Interviewer: The target is bacterial molybdenum cofactor biosynthesis protein B: MIKAAVITISDKGSRGEREDKSGAVIKEKLSHIKAQVVAYDIVPDERDVIAKKLKSFADKANLILTTGGTGVSPRDVTPEATRDVIEKELPGFSEVMRLESFKVTPRAIGSRAVAGIYKDTLIINLPGSPKGVSECLETVLSAIPHTLDLIKGDVVDCGKDIK

The starting binder is a nanobody: QLQLVETGGGLVKPGGSLRLSCVVSGFSISTSKMAWVRQAPGKELEWVSTIDGSDGIAYYEDSVRGRFTISTDNAKNTLYLQMSSLKPEDTAVYYCARLNVDPLRYYARYDPWGQGTQVTVSS

Predicted complex (target, then binder):
Amino acid sequence: MIKAAVITISDKGSRGEREDKSGAVIKEKLSHIKAQVVAYDIVPDERDVIAKKLKSFADKANLILTTGGTGVSPRDVTPEATRDVIEKELPGFSEVMRLESFKVTPRAIGSRAVAGIYKDTLIINLPGSPKGVSECLETVLSAIPHTLDLIKGDVVDCGKDIK
Amino acid sequence: QLQLVETGGGLVKPGGSLRLSCVVSGFSISTSKMAWVRQAPGKELEWVSTIDGSDGIAYYEDSVRGRFTISTDNAKNTLYLQMSSLKPEDTAVYYCARLNVDPLRYYARYDPWGQGTQVTVSS
């Protein structure tokens, strides 16, 4: 069972001053891999707050998706907070998301998104916009279930075709 | 019936301290995000601090960071704001509110609100 948590990083959203359209997109995409969203929060662009929420949600979920705070502006600290938490980095997720996004917009080169593992939980940073979330998550979505099986140690039949 | 009742406001000199309390009934703060929001005379509402009752994670507006501490007592279903090093610009009506992070609609809004308690910082 994929139990997903969604964390939106937004100063204004965390104060109730902005609607989170990206969280809704994430939920819709996750239905395609039969993931259940079991936790959701909106937190400010604060490195220590993001890191604490990642650890808190890892107790409830085996997949955490963040949206926001991955660019180059002074308040963008989601990658740093994520690196404070993860024990293994999975650079392939962020690399393929950047490469595929660059085909759509050259601004993707500024993405500092990170993916990695904390305990038994896969954490993936997504961009802040609903369009960017949709594109990036679609790029990696099919790889998530098998990655979670490997993290758990459920590698019963590694010879089966992964489509 | 949801109800939030703030107490602890009053007149205090600059540099002083106050502790605000918000007694909650009709829902559990241990599963809620709770916030303090203030309104100075003639000003818009200004967010002060939020705490997630489920994990204790708290965050603060820049101007109060290091001076104010938000906390909860889940057994008493009560939210607190410990204010220290108070300044005249902290003068406001202070409201407690629940910040609803709606997992079905993916947005946040304050509902319900308390009636507020006046804090006046003056020499």

Where do they meet?

Designer: With each chain numbered sequentially, the binder's CDR3 lies against target Tyr40, the helix carrying Lys27, and Arg15. Lys33 of CDR1 pairs with target Asp41, while CDR2 covers target Pro44, Val49, Lys52, Lys53 and Ser56. These structures and all the outcomes come from a prediction model, so real binding may differ.

Interviewer: What does Y59W+P103D+Y110L do?

Designer: Binder Tyr59 rests on target Ser14, Pro44 and Val49, Pro103 grazes target Lys27 and Tyr40, and Tyr110 lies against target Arg15, hydrogen-bonding to its backbone. The variant underperforms in silico. Trp59 loses Ser14 and Leu110 loses the hydrogen bond, although Asp103 contacts Tyr40. No single change can be blamed.

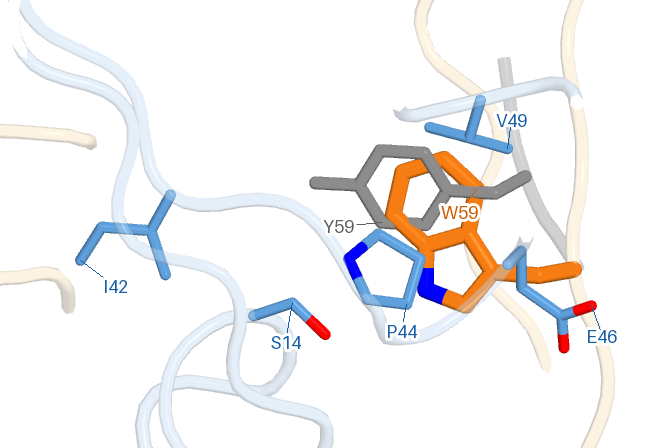
Y59W near target Ser14, Pro44 and Val49, with the old side chain gray, the new one orange and target residues blue. Only one of the repeated predictions is pictured each time, with dashes for its possible hydrogen bonds; the text goes by what most predictions agree on, which may be fewer bonds.

Interviewer: And N100I+V101I+L104D?

Designer: In CDR3, Asn100 has no stable contact, Val101 touches target Tyr40, and Leu104 only brushes target Lys27. Computed binding goes up, making this the parent sequence, on which further changes are built. Ile101 reaches target Ile42 as well as Tyr40, Asp104 forms a salt bridge with Lys27, and Ile100 still has no consistent partner. Added packing and charge pairing may both help.

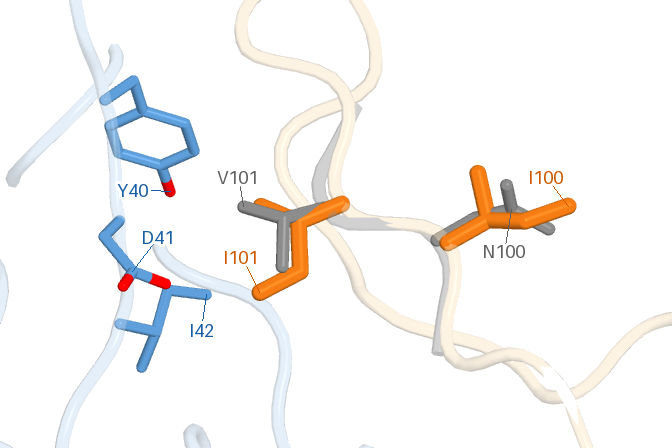
V101I+N100I with target Tyr40, Asp41 and Ile42.

Interviewer: How about Y59N+L99H+D102N?

Designer: Binder Tyr59 covers its patch around target Pro44, while Leu99 and Asp102 skim target Ser14 and Tyr40, respectively. This ranks far lower. His99 gains contact with Ser14 and a hydrogen bond to the target's Gly16 backbone, Asn102 stays marginal, and Asn59 loses Ser14. Removing the aromatic ring may outweigh the gains, though that change is not isolated.

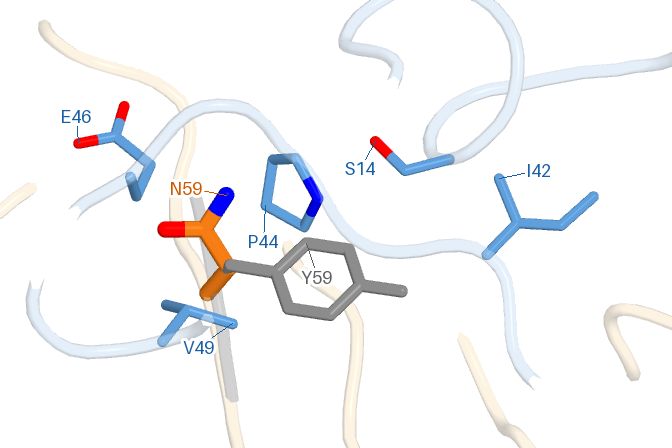
Y59N with target Ser14, Pro44 and Val49.

Interviewer: What about P103Y alone?

Designer: The binder's proline just reaches target Lys27 and Tyr40. Computed binding is essentially unchanged, so the parent sequence stays. Tyr103 lies against target Val37 and Tyr40, but the added contact brings no evident benefit.

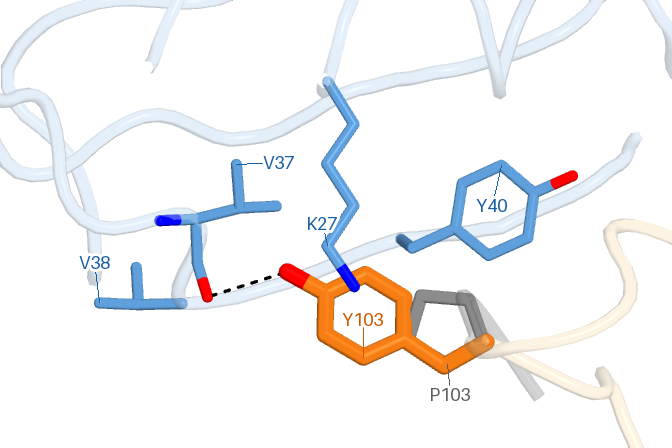
P103Y with target Lys27, Val37 and Tyr40.

Interviewer: And Y59Q?

Designer: It replaces the binder ring spanning target Ser14, Pro44 and Val49. By the model, the variant is much less likely to bind. Gln59 touches target Pro44 and Glu46, and binder Asp52 and Asp55 both lose their salt bridges to target Lys53. The ring probably helps seat the rest of CDR2.

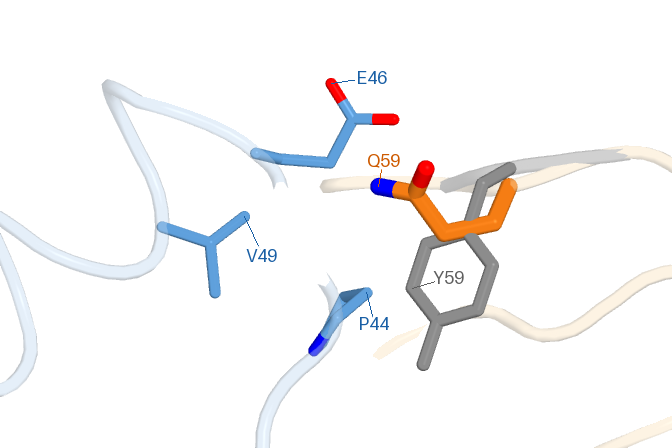
Y59Q with target Pro44, Glu46 and Val49, the old binder overlaid on the new pose.

Interviewer: What happens with P103I?

Designer: Binder Pro103 has only its glancing contacts with target Lys27 and Tyr40. Isoleucine outperforms it in silico and joins the parent sequence. It nestles among target Val6, Gly23, Lys27 and Tyr40, taking over the Gly23 contact from binder Tyr106. Its branched hydrocarbon seems to fit between helix and strand better than tyrosine's flat ring.

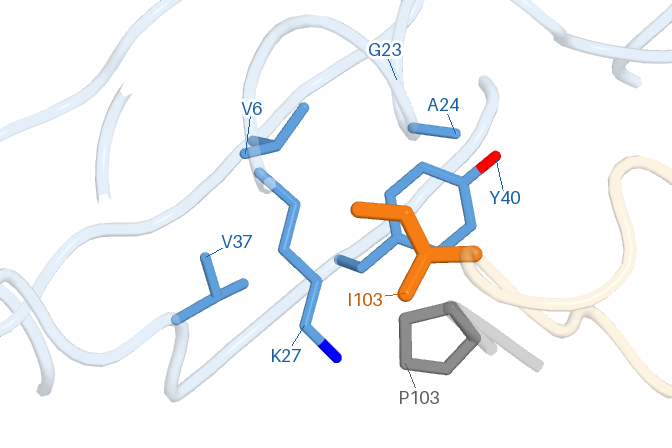
P103I with target Val6, Gly23, Lys27 and Tyr40.

Interviewer: What does K33I do in CDR1?

Designer: Binder Lys33 makes a salt bridge with target Asp41 and a hydrogen bond to the Ile42 backbone. Computed binding goes down sharply. Ile33 hardly reaches Asp41, and binder Ile103 slips off target Val6. The likely cause is that a hydrocarbon can replace neither interaction of lysine's charged amino group.

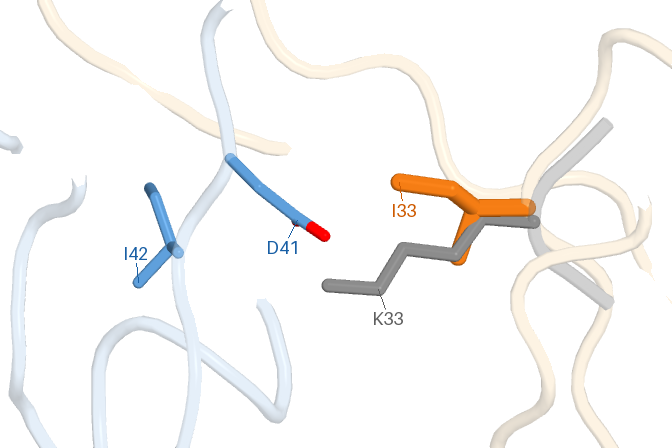
K33I with target Asp41 and Ile42.

Interviewer: How does I103V+D104L+Y106L fare?

Designer: Binder Ile103 fills the space by target Val6, and Asp104 pairs with target Lys27. Binder Tyr106 touches target Lys21 and Ala24 and shares a backbone hydrogen bond with Asp20. The variant ranks far below the parent sequence. Val103 keeps only target Tyr40, and both the salt bridge and the backbone bond disappear. Leu106 contacts target Gly23, Ala24, Lys27 and Tyr40, which apparently cannot offset the combined losses.

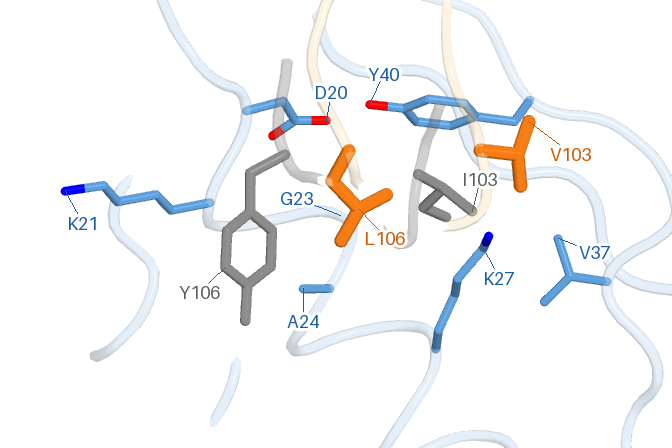
Y106L+I103V with target Asp20, Gly23, Ala24, Lys27 and Tyr40.

Interviewer: And Y110W?

Designer: Tyr110, in CDR3, hydrogen-bonds to the backbone of target Arg15. Tryptophan underperforms in silico. It makes a hydrogen bond to the same backbone, so the contacts leave the drop unexplained.

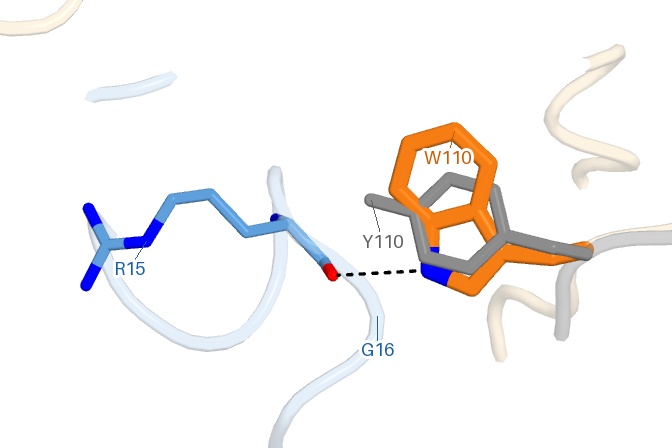
Y110W with target Arg15 and Gly16.

Interviewer: What about I57D in CDR2?

Designer: Binder Ile57 lies along target Lys52 and Lys53. The model makes this variant far less likely to bind. Asp57 gains a salt bridge to Lys52, but binder Asp55 loses its hold on target Lys53 and Ser56. Lysines have long hydrocarbon stems, and this position seems better used covering them than pairing with their charges.

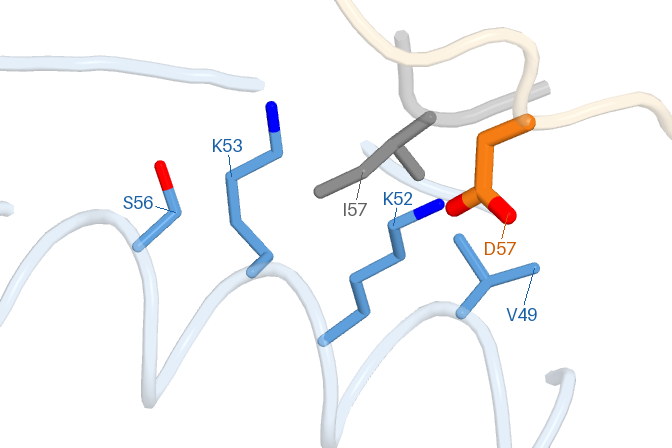
I57D with target Lys52, Lys53 and Ser56.

Interviewer: And I57L?

Designer: The starting point is again the binder's isoleucine against those two target lysines. Leucine ranks lower. It touches target Val49 and Lys52 but leaves Lys53, while binder Asp55 loses target Ser56 and binder Tyr59 loses target Ser14. Side-chain shape evidently matters here as well as hydrophobicity.

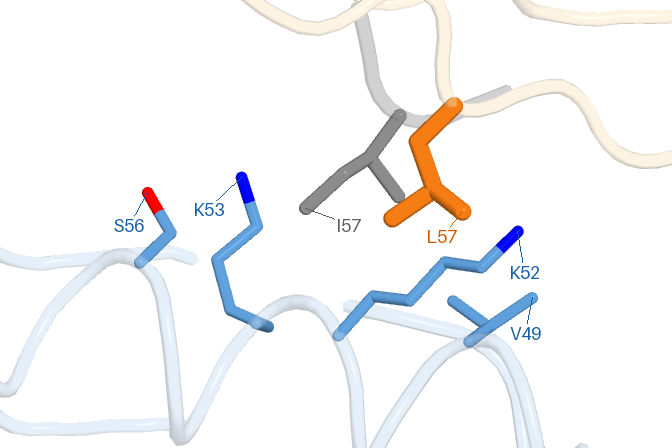
I57L with target Val49, Lys52, Lys53 and Ser56.

Interviewer: What does D104E do?

Designer: Binder Asp104 holds the salt bridge to target Lys27. With glutamate, computed binding goes down. Glu104 scarcely meets the lysine, binder Ile101 loses target Ile42, and Ile103 loses target Val6 and Gly23. The charge is the same, so the extra length probably unsettles the loop.

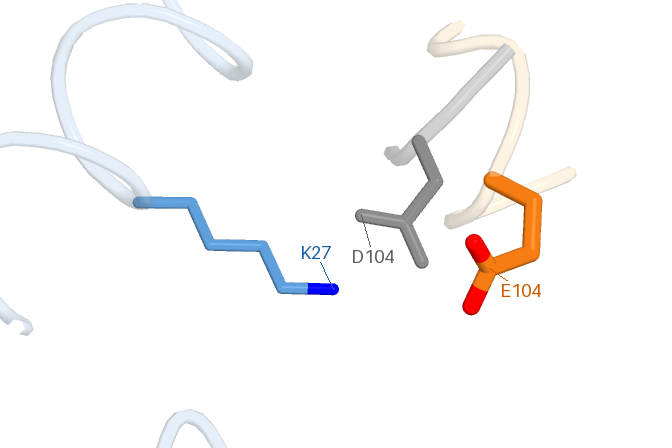
D104E with target Lys27.

Interviewer: How about D55E+Y59S+Y110G?

Designer: Binder Asp55 engages target Lys53 and Ser56. Tyr59 covers its usual patch, now also hydrogen-bonding to the target's Ser14 backbone, and Tyr110 bonds to that of Arg15. This variant underperforms by a wide margin in silico. The model cannot place it reliably, so no new contacts can be read. Disturbing several anchors together may be too much.

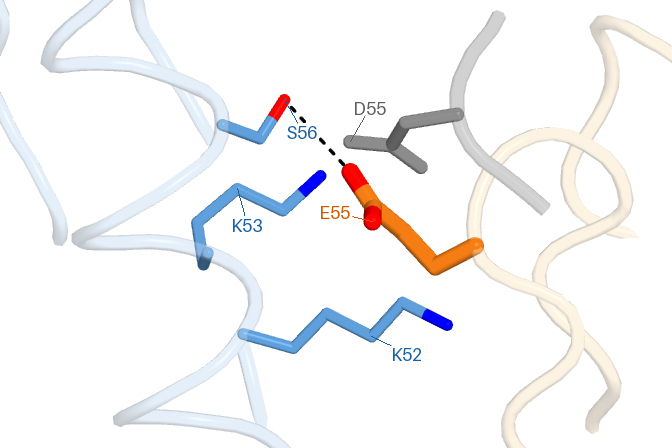
D55E with target Lys52, Lys53 and Ser56.

Interviewer: And Y106G?

Designer: Binder Tyr106 leans on target Lys21 and Ala24, its backbone bonded to that of Asp20. The variant ranks higher and becomes the parent sequence. Gly106 keeps the backbone bond and gives up the packing. The contacts do not explain the gain, though glycine may relieve crowding near binder Ile103 or let the loop bend more easily.

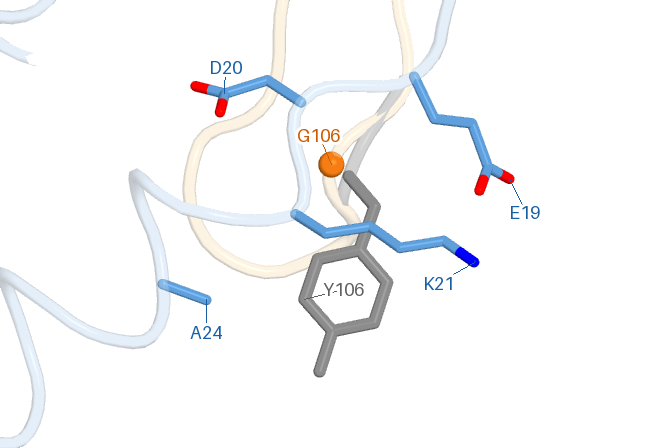
Y106G with target Asp20, Lys21 and Ala24.

Interviewer: What does Y59Q do in this parent sequence?

Designer: Binder Tyr59 still covers target Ser14, Pro44 and Val49 and bonds to the Ser14 backbone. Computed binding again falls steeply. Gln59 retains only Pro44, suggesting that a flexible amide cannot stand in for the broad ring and its hydroxyl.

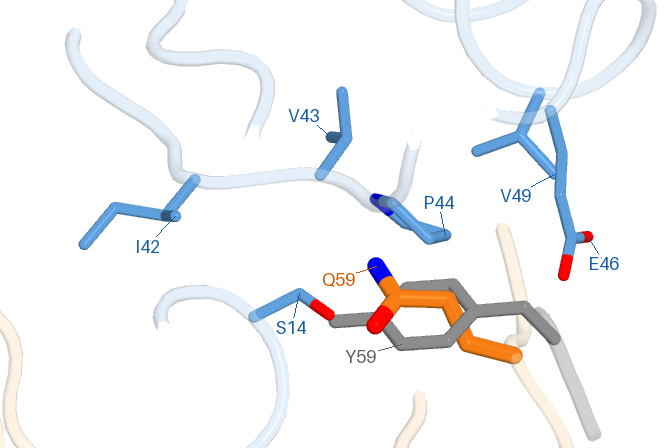
Y59Q with target Ser14, Pro44 and Val49.

Interviewer: Which design ranks highest overall?

Designer: The one carrying N100I+V101I+P103I+L104D+Y106G, which ranks far above the start and has a confidently predicted interface: QLQLVETGGGLVKPGGSLRLSCVVSGFSISTSKMAWVRQAPGKELEWVSTIDGSDGIAYYEDSVRGRFTISTDNAKNTLYLQMSSLKPEDTAVYYCARLIIDIDRGYARYDPWGQGTQVTVSS

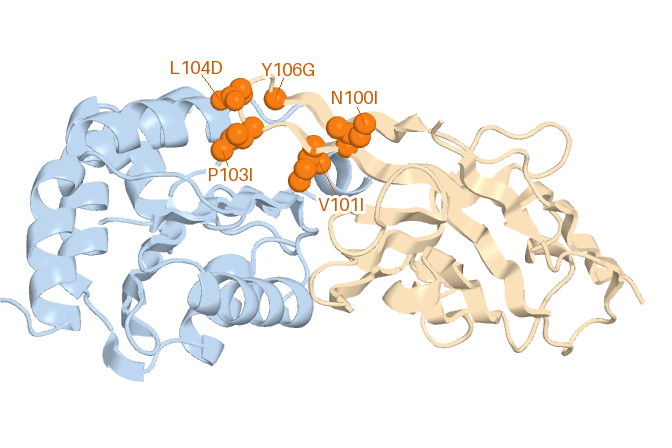
The whole final complex, with the target pale blue, the binder pale orange and side chains that differ from the start as orange spheres.

Interviewer: So what does this target want from a binder?

Designer: The predictions favor lysine at binder position 33 for target Asp41 and the Ile42 backbone, isoleucine at 57 against target Lys52 and Lys53, and tyrosine at 59 across target Ser14, Pro44 and Val49. Binder Asp52 and Asp55 pair with Lys53, and framework Trp47 and Arg65 meet target Arg15 and Glu46, though no variant isolates their contributions.

In CDR3, the model favors isoleucine at 103 between the target's helix and strand, glycine at 106 with its backbone bond to target Asp20, and tyrosine at 110 for the Arg15 backbone. A short acid at 104 suits target Lys27. Isoleucine at 101 fits against target Tyr40 and Ile42, although its support comes only from a combined change.

The predictions argue against replacing binder Tyr59, making 33 hydrophobic or putting an acid at 57. Even conservative changes such as I57L, D104E and Y110W rank lower, so matching a side chain's chemical class appears insufficient unless its length and shape also fit.